# Side-chain substitutions in a minibinder designed against ThiS

The target is the bacterial thiamine biosynthesis protein ThiS, possibly a single domain of it. Its site consists mainly of β-strands bearing hydrophobic side chains, bordered by polar and charged loops and helices. The binder is a 65-residue miniprotein with three helices. All structures and effects on binding described here come from computation, not experiment.

Target sequence: MQIIWDSPLQMNSLTVGKDTIWHKGMKITDLLIELKETRPVVGVLINGIYVSRSNFDKTKVPDKAHVEFILWREGMSLRELVSYHKEEGYVCAATIDGLLIPENNFDQTTIPRDAVVEFITFVEGG

Starting binder sequence: SREEMEKAIREFFEKNGIKYADNFFEGLSDKELEMLYDRIQTNPKGFIRLVKSRKHEKEEERRKQ

Predicted structure:
Amino acid sequence: MQIIWDSPLQMNSLTVGKDTIWHKGMKITDLLIELKETRPVVGVLINGIYVSRSNFDKTKVPDKAHVEFILWREGMSLRELVSYHKEEGYVCAATIDGLLIPENNFDQTTIPRDAVVEFITFVEGG
Amino acid sequence: SREEMEKAIREFFEKNGIKYADNFFEGLSDKELEMLYDRIQTNPKGFIRLVKSRKHEKEEERRKQ
């Protein structure tokens, strides 16, 4: 995980209970401590499900879960972050620390360090 | 109409302390605005929880510093 800006996906991924120690009740915060991760993490995908920073200390990591870390970098846009969104639906907006931002602003909206980003999604079905 | 749906959503946001970008509504297609309106009408508490509860906890932690 040395040259992350050379990767089209600035992600680190692992399987708990295989690539690292897992224990019952482990939270995302505990996992970051176990890995000694000191870089700013914008969010985490647990089995493809996005978890924002505000939920790291509340979200249990299942044994054998595939965990992907989304690292923050200076200048990171909402467009870049939403590209990691793999859940069903269409992202129409996001919040950055509680401020609603429409999807068509994602390219020009940078994410501050340590921001809490939530996505607002709609399921297409007409 | 779009104007009526937008007004209702603005009133909902302001009543519940939900902040939004100045151009937020200009950035939504008519379809997106309609889907947002329907979501707020169907499950207003769930929408508020999504937007505010995590933000509120972060704000409270910052104030304690």
């Amino acid at each position: 995980m040395q040259i992350i800006w050379d990767s089209p996906l600035q992600m680190n991924s692992l399987t708990v209970g295989k690539d690292t120690i897992w224990h019952k009740g482990m939270k995302i915060t505990d996992l970051l401590i176990e890995l000694k991760e000191t870089r700013p993490v914008v969010g985490v995908l647990i089995n493809g499900i996005y978890v924002s920073r505000s939920n790291f200390d509340k979200t249990k990591v299942p044994d054998k879960a595939h965990v992907e870390f989304i690292l923050w970098r200076e200048g990171m846009s909402l467009r870049e972050l939403v590209s990691y969104h793999k859940e069903e639906g269409y992202v129409c907006a996001a919040t950055i620390d509680g401020l609603l931002i429409p999807e068509n602003n994602f390219d020009q909206t940078t994410i501050p360090r340590d921001a809490v980003v939530e996505f607002i999604t709609f399921v297409e079905g007409g | 109409s779009r104007e009526e749906m937008e007004k209702a959503i603005r009133e909902f946001f302001e009543k519940n302390g939900i902040k939004y970008a100045d151009n937020f509504f200009e950035g939504l297609s008519d379809k997106e605005l309609e889907m947002l309106y329907d979501r707020i009408q169907t499950n207003p508490k769930g929408f508020i929880r999504l937007v505010k509860s995590r933000k509120h906890e972060k704000e409270e932690e910052r104030r304690k510093q």

Each trial modifies the baseline, the best design up to that point, and is compared with it. Substitutions always refer to the binder.

## Helices 2 and 3

Trial 1, M35R, is predicted to be deleterious. Both methionine and arginine at this helix 2 position rest against target F122, so the contacts do not explain the difference. Placing a charge beside the aromatic ring may be the cost. M35 is retained.

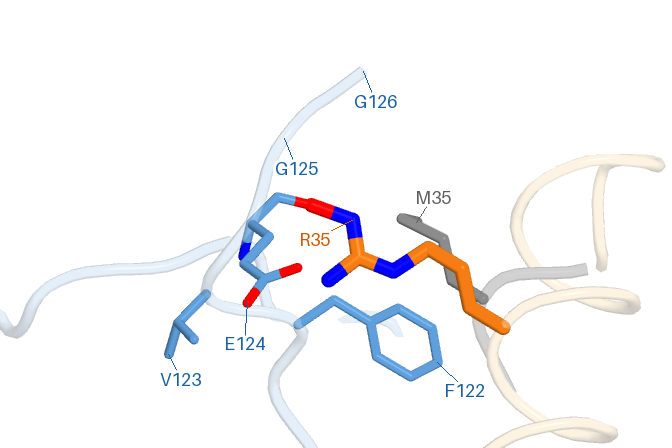
M35R is shown near target F122, V123 and E124, with the old side chain gray, the new one orange and target residues blue. Each close-up shows one of several predicted models, with close polar atoms joined by dashes; some don't hold up in repeat predictions, and the text doesn't count them.

In trial 2, N23D/E32N/S53K/R54G, predicted affinity rises sharply. Binder D23 keeps the loop's hydrogen bond to target N105. In helix 2, N32 still lies against target Y90 but now also hydrogen-bonds to it and touches C92. In helix 3, K53 reaches target E118, where serine had no stable partner, while position 54 remains marginal. Farther along, binder E57 gains contact with target S54 and V116, and binder K58 with target D97. Removing the bulky arginine may let the helix settle closer, but no single substitution can be credited. All four enter the baseline.

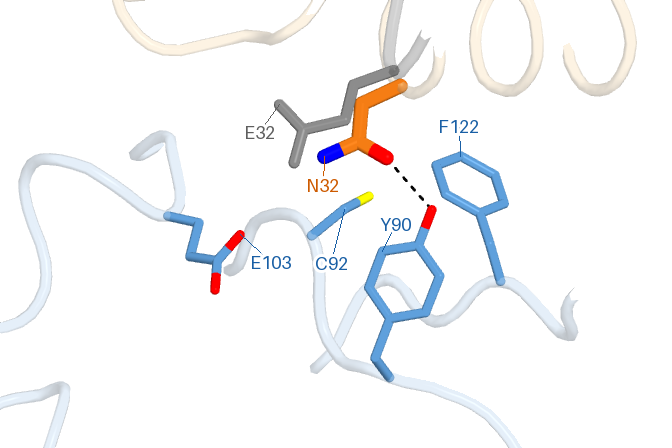
E32N is shown with target Y90, C92, E103 and F122.

With L50H, in trial 3, the binder is more likely to bind, by the model. Histidine preserves this helix 3 position's packing against target E118 and adds a hydrogen bond to the backbone of target F119. Leucine's side chain cannot form such a bond, which probably explains the gain. H50 is carried forward.

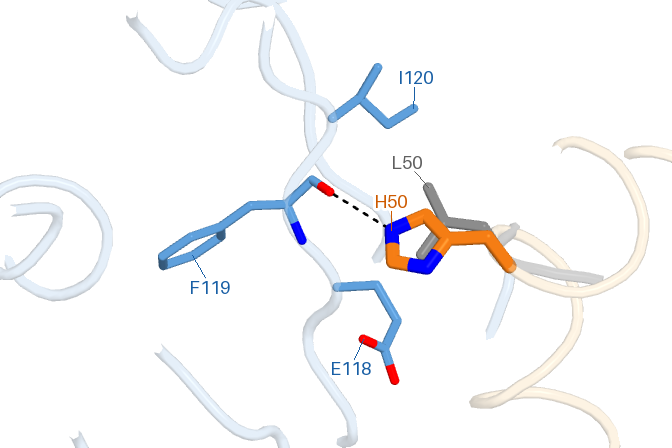
L50H is shown with target E118, F119 and I120.

Trial 4, F13A/L28I/N32R/E61D, is predicted to be strongly harmful. Alanine in helix 1 no longer reaches target L100, and I28 in the loop only grazes target P102. The shorter D61 loses helix 3's salt bridge to target R53. Binder R32 trades target Y90 for a salt bridge to E103 and a hydrogen bond to the V91 backbone, but these and other gains apparently cannot offset the losses. The baseline stands.

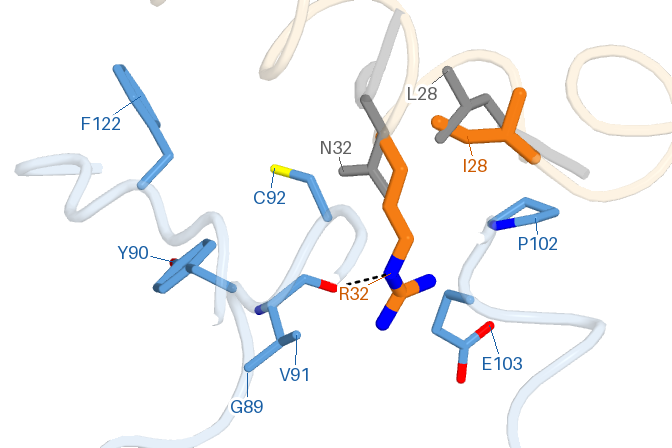
N32R and L28I are shown with target Y90, V91, C92, P102 and E103.

## The end of helix 3

In trial 5, K58H, predicted affinity falls steeply. The binder's lysine lies against target D97 and hydrogen-bonds to the backbone of target D114, despite the nearby positive charge of target R53. The shorter histidine makes no lasting contact. Binder V51, E57 and E61 also lose target I120, V116 and R53, respectively, suggesting that K58 holds this stretch of helix in place.

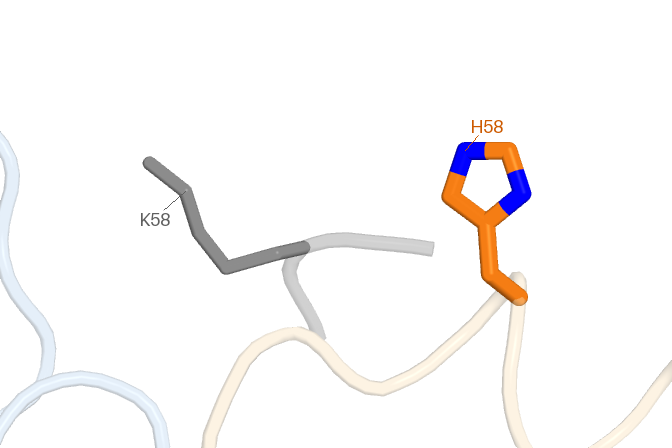
K58H is shown with the old binder laid onto the new pose and no target residue close enough to be drawn.

K58R, in trial 6, is predicted to be highly deleterious. Arginine keeps the charge but finds no stable partner, and the contacts of binder E57 with target V116 and binder E61 with target R53 again disappear. Positive charge alone seems insufficient; lysine's compact amine may fit where a broad guanidinium does not. K58 stays.

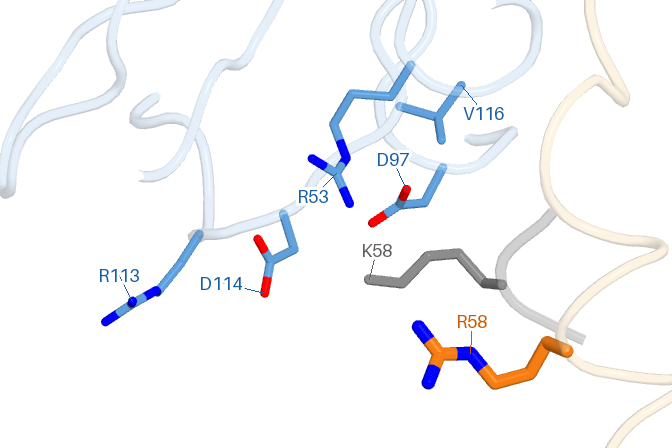
K58R is shown with target R53, D97, D114 and V116.

Trial 7 combines K19E/H50K/K58R/E61R, and the design is much less likely to bind, by the model. Binder E19 preserves the loop's contacts with target L99 and L100. Binder K50 keeps the hydrogen bond to target F119 and forms a salt bridge with E118. Binder R58 and R61 both engage target D97, but the links to target D114 and R53 are gone. The set is dropped, and K58R, harmful alone, could account for much of the decline.

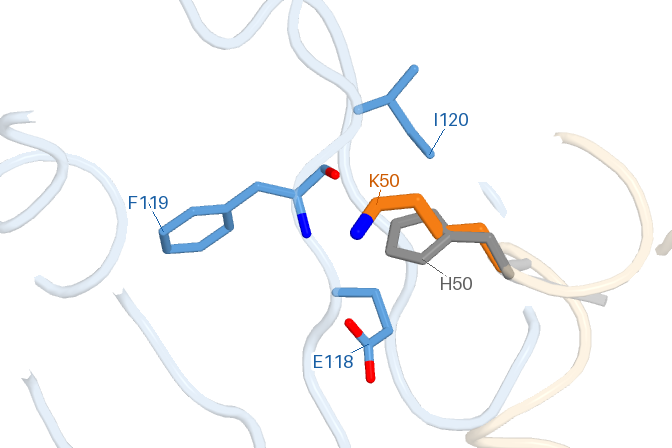
H50K is shown with target E118, F119 and I120.

For trial 8, D23N/R39Y/K58R/E61R, the model predicts a large loss of affinity. Binder N23 still hydrogen-bonds to target N105. In helix 2, Y39 lies against target I120 and F122 but lacks arginine's hydrogen bond to the T121 backbone. Binder R58 touches target D97, while R61 takes over the bond to target D114 and puts a like charge beside target R53. With K58R present, the other costs cannot be separated. None is kept.

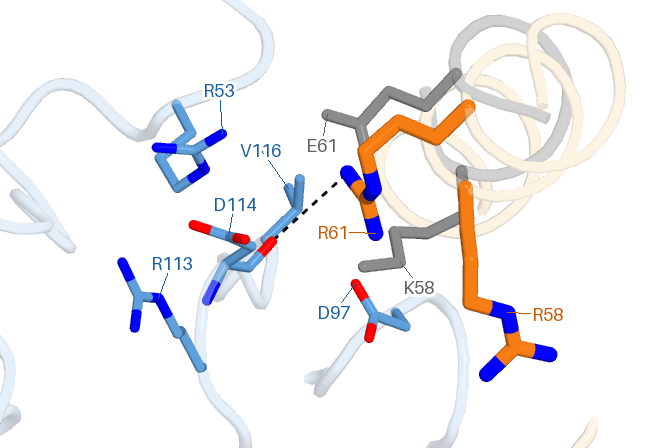
K58R and E61R are shown with target R53, D97, R113 and D114.

## The loop and its flanking helices

Trial 9, Y20F/D23V/F24N/K31A, is predicted to be severely harmful, and the model cannot place the variant reliably. In the baseline, binder F24 covers target A93, L100, I101 and P102, Y20 touches L100, D23 bonds to N105, and K31 only brushes Y90. A small polar residue at position 24 plausibly suits this hydrophobic patch poorly, although the cause is not isolated. The baseline is unchanged.

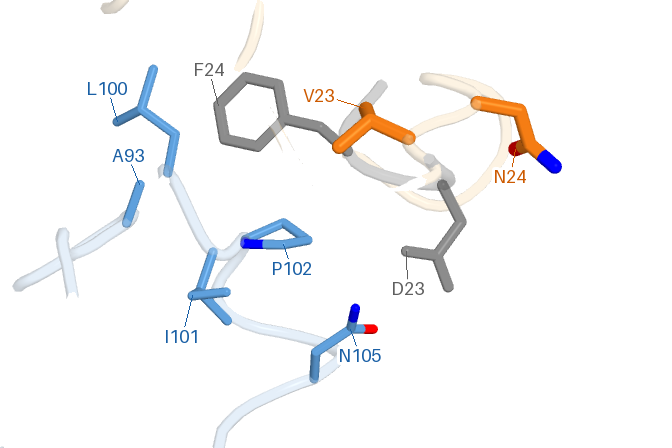
F24N and D23V are shown near target A93, L100, P102 and N105, with the variant laid onto the earlier design's pose.

M35L, in trial 10, is predicted to be neutral. Leucine meets target F122 just as methionine does. Together with trial 1, this suggests that the position accepts aliphatic side chains more readily than arginine. The baseline keeps M35.

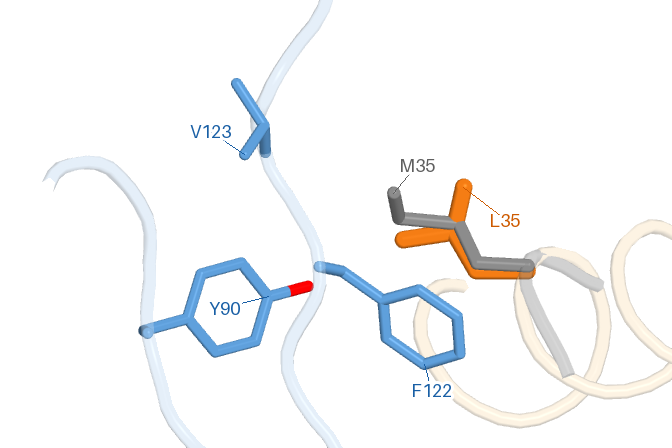
M35L is shown with target Y90, F122 and V123.

In trial 11, F24I/K31E/E57I/E61N, predicted affinity drops markedly. Binder I24 retains target L100 and P102 but not A93 or I101, and binder I18 loses target L100. In helix 2, E31 approaches the like charge of target E124. Binder I57 preserves the packing on target S54 and V116, whereas neutral N61 loses the salt bridge to target R53. Reduced hydrophobic coverage and poorer charge pairing may both contribute, and the set is discarded.

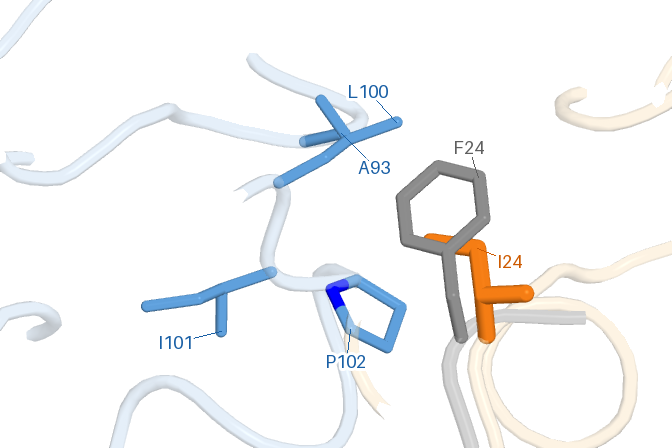
F24I is shown with target A93, L100, I101 and P102.

Trial 12, K19L/L36M/F47L/E61Q, is predicted to be very deleterious. Binder L19 keeps its packing on target L99 and its backbone bond to L100, and M36 still meets target F122. The losses fall in helix 3: L47 scarcely reaches target I120, V51 leaves it, H50 shifts onto it from target E118, and Q61 cannot replace the salt bridge to target R53. A looser helix 3 is the likely explanation. Nothing is carried forward.

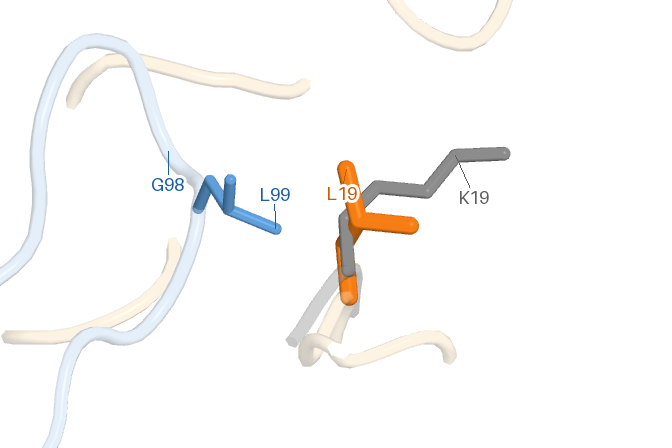
K19L is shown with target G98 and L99.

## Helix 3 along the strands

With K58I, in trial 13, binding becomes far less likely, by the model. Isoleucine can neither hydrogen-bond through its side chain to target D114 nor complement the charge of target D97, and it makes no persistent contact. Binder V51, E57 and E61 lose the same partners as in trial 5. Lysine remains.

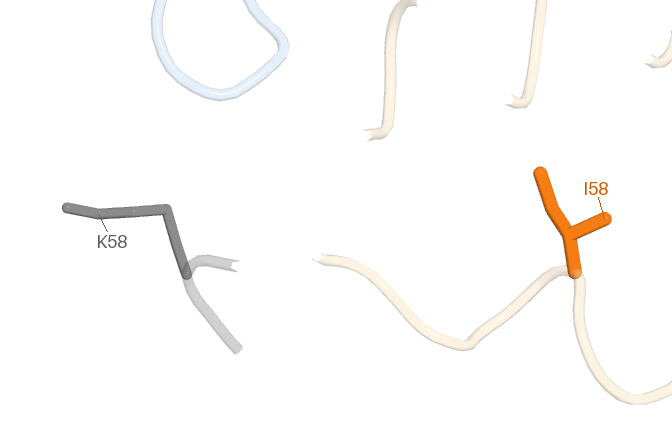
K58I is shown with the old binder laid onto the new pose and no target residue near enough to be drawn.

Trial 14, V51T, is predicted to be strongly harmful. Valine touches target T95 and I120, whereas threonine keeps only T95. Binder E57 and E61 also disengage from target V116 and R53. Because the two side chains are similar in size, the penalty probably comes from placing a hydroxyl in a nonpolar contact. V51 is retained.

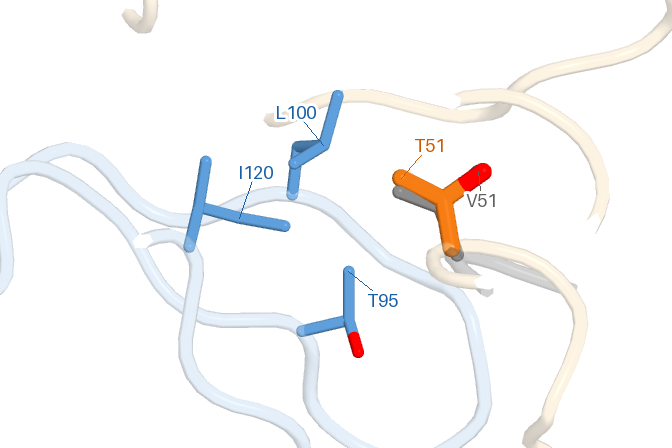
V51T is shown with target T95, L100 and I120.

## Around target L100 and E118

In trial 15, F13L, predicted affinity is essentially unchanged. Leucine maintains helix 1's contact with target L100, so an aromatic ring appears unnecessary here. New contacts elsewhere, including a hydrogen bond from binder N32 to target E103, bring no net gain. F13 stays in the baseline.

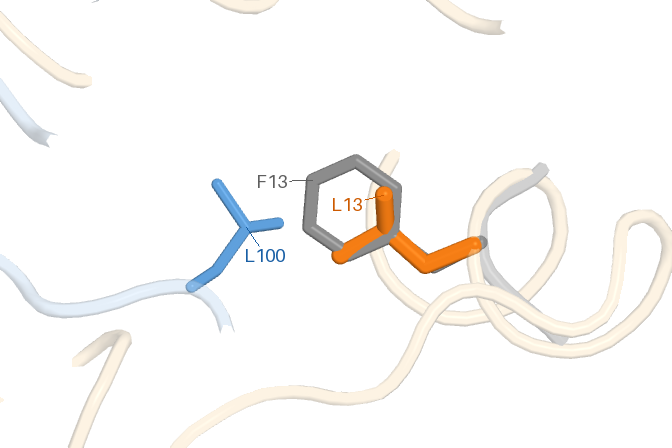
F13L is shown with target L100.

Trial 16, Y20F/D23A/F24H/E26K, is predicted to be severely deleterious, with no dependable binding arrangement. Alanine removes the side chain that bonded to target N105, and histidine puts a more polar ring where F24 covered the patch around target L100. Binder E26 had only skimmed target N104. As in trial 9, positions 20, 23 and 24 change together, so their effects cannot be distinguished. The variant is dropped.

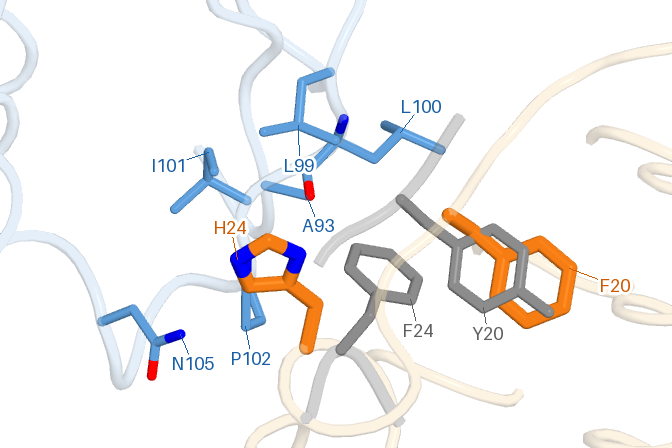
F24H and Y20F are shown near target A93, L100, I101 and P102, with the variant laid onto the earlier design's pose.

For trial 17, E26L/F47Y/K53E/G54L, predicted affinity falls sharply and the binder's placement is uncertain. Besides altering the peripheral loop position 26, the set adds a hydroxyl to the ring that met target I120, puts an acid where lysine met target E118, and adds bulk near target D97, G98 and V116. Repulsion and crowding are plausible but unconfirmed, and the baseline is kept.

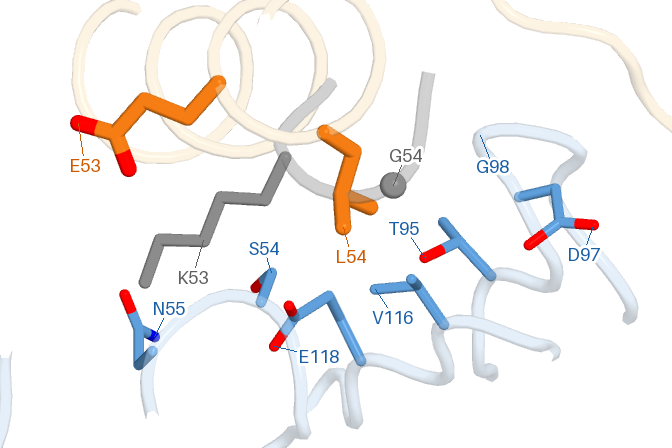
G54L and K53E are shown near target D97, G98, V116 and E118, with the variant laid onto the earlier design's pose.

## The whole interface

The best design is that of trial 3, carrying N23D/E32N/L50H/S53K/R54G. Its interface is modelled with confidence, and it is predicted to bind far better than the starting design.

Final binder sequence: SREEMEKAIREFFEKNGIKYADDFFEGLSDKNLEMLYDRIQTNPKGFIRHVKKGKHEKEEERRKQ

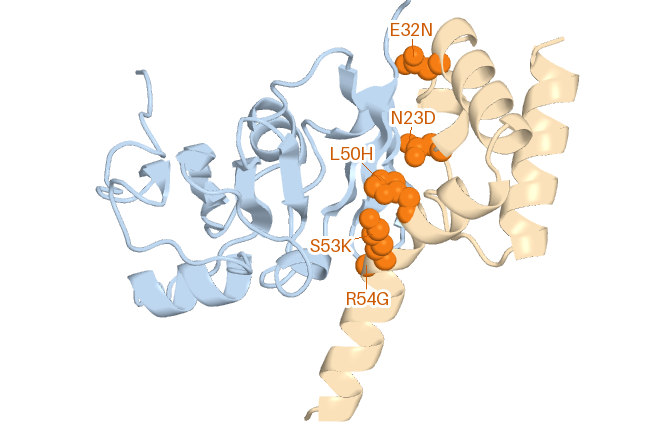
The final complex is shown with the target pale blue, the binder pale orange and side chains that differ from the start as orange spheres.

The predictions favor hydrophobic cover for target L100, I120 and F122. Single substitutions support phenylalanine or leucine at binder position 13, methionine or leucine at 35, and valine at 51. Combined substitutions suggest, less directly, keeping binder F24 and F47. The binder's loop also pairs its backbone with target L100 through K19 and A21.

At the polar margins, the predictions favor binder H50, which bonds to the backbone of target F119, and specifically lysine at 58, beside target D97 and D114. Binder E61 pairs with target R53, and every variant lacking that bridge fares much worse, although it is never the only contact changed. Binder D23, N32, K53 and G54 are supported as a group.

The predictions disfavor arginine at binder position 35, threonine at 51, and histidine, arginine or isoleucine at 58. With less certainty, they also argue against smaller or more polar side chains at 24 and against combining an acid at 53 with bulk at 54.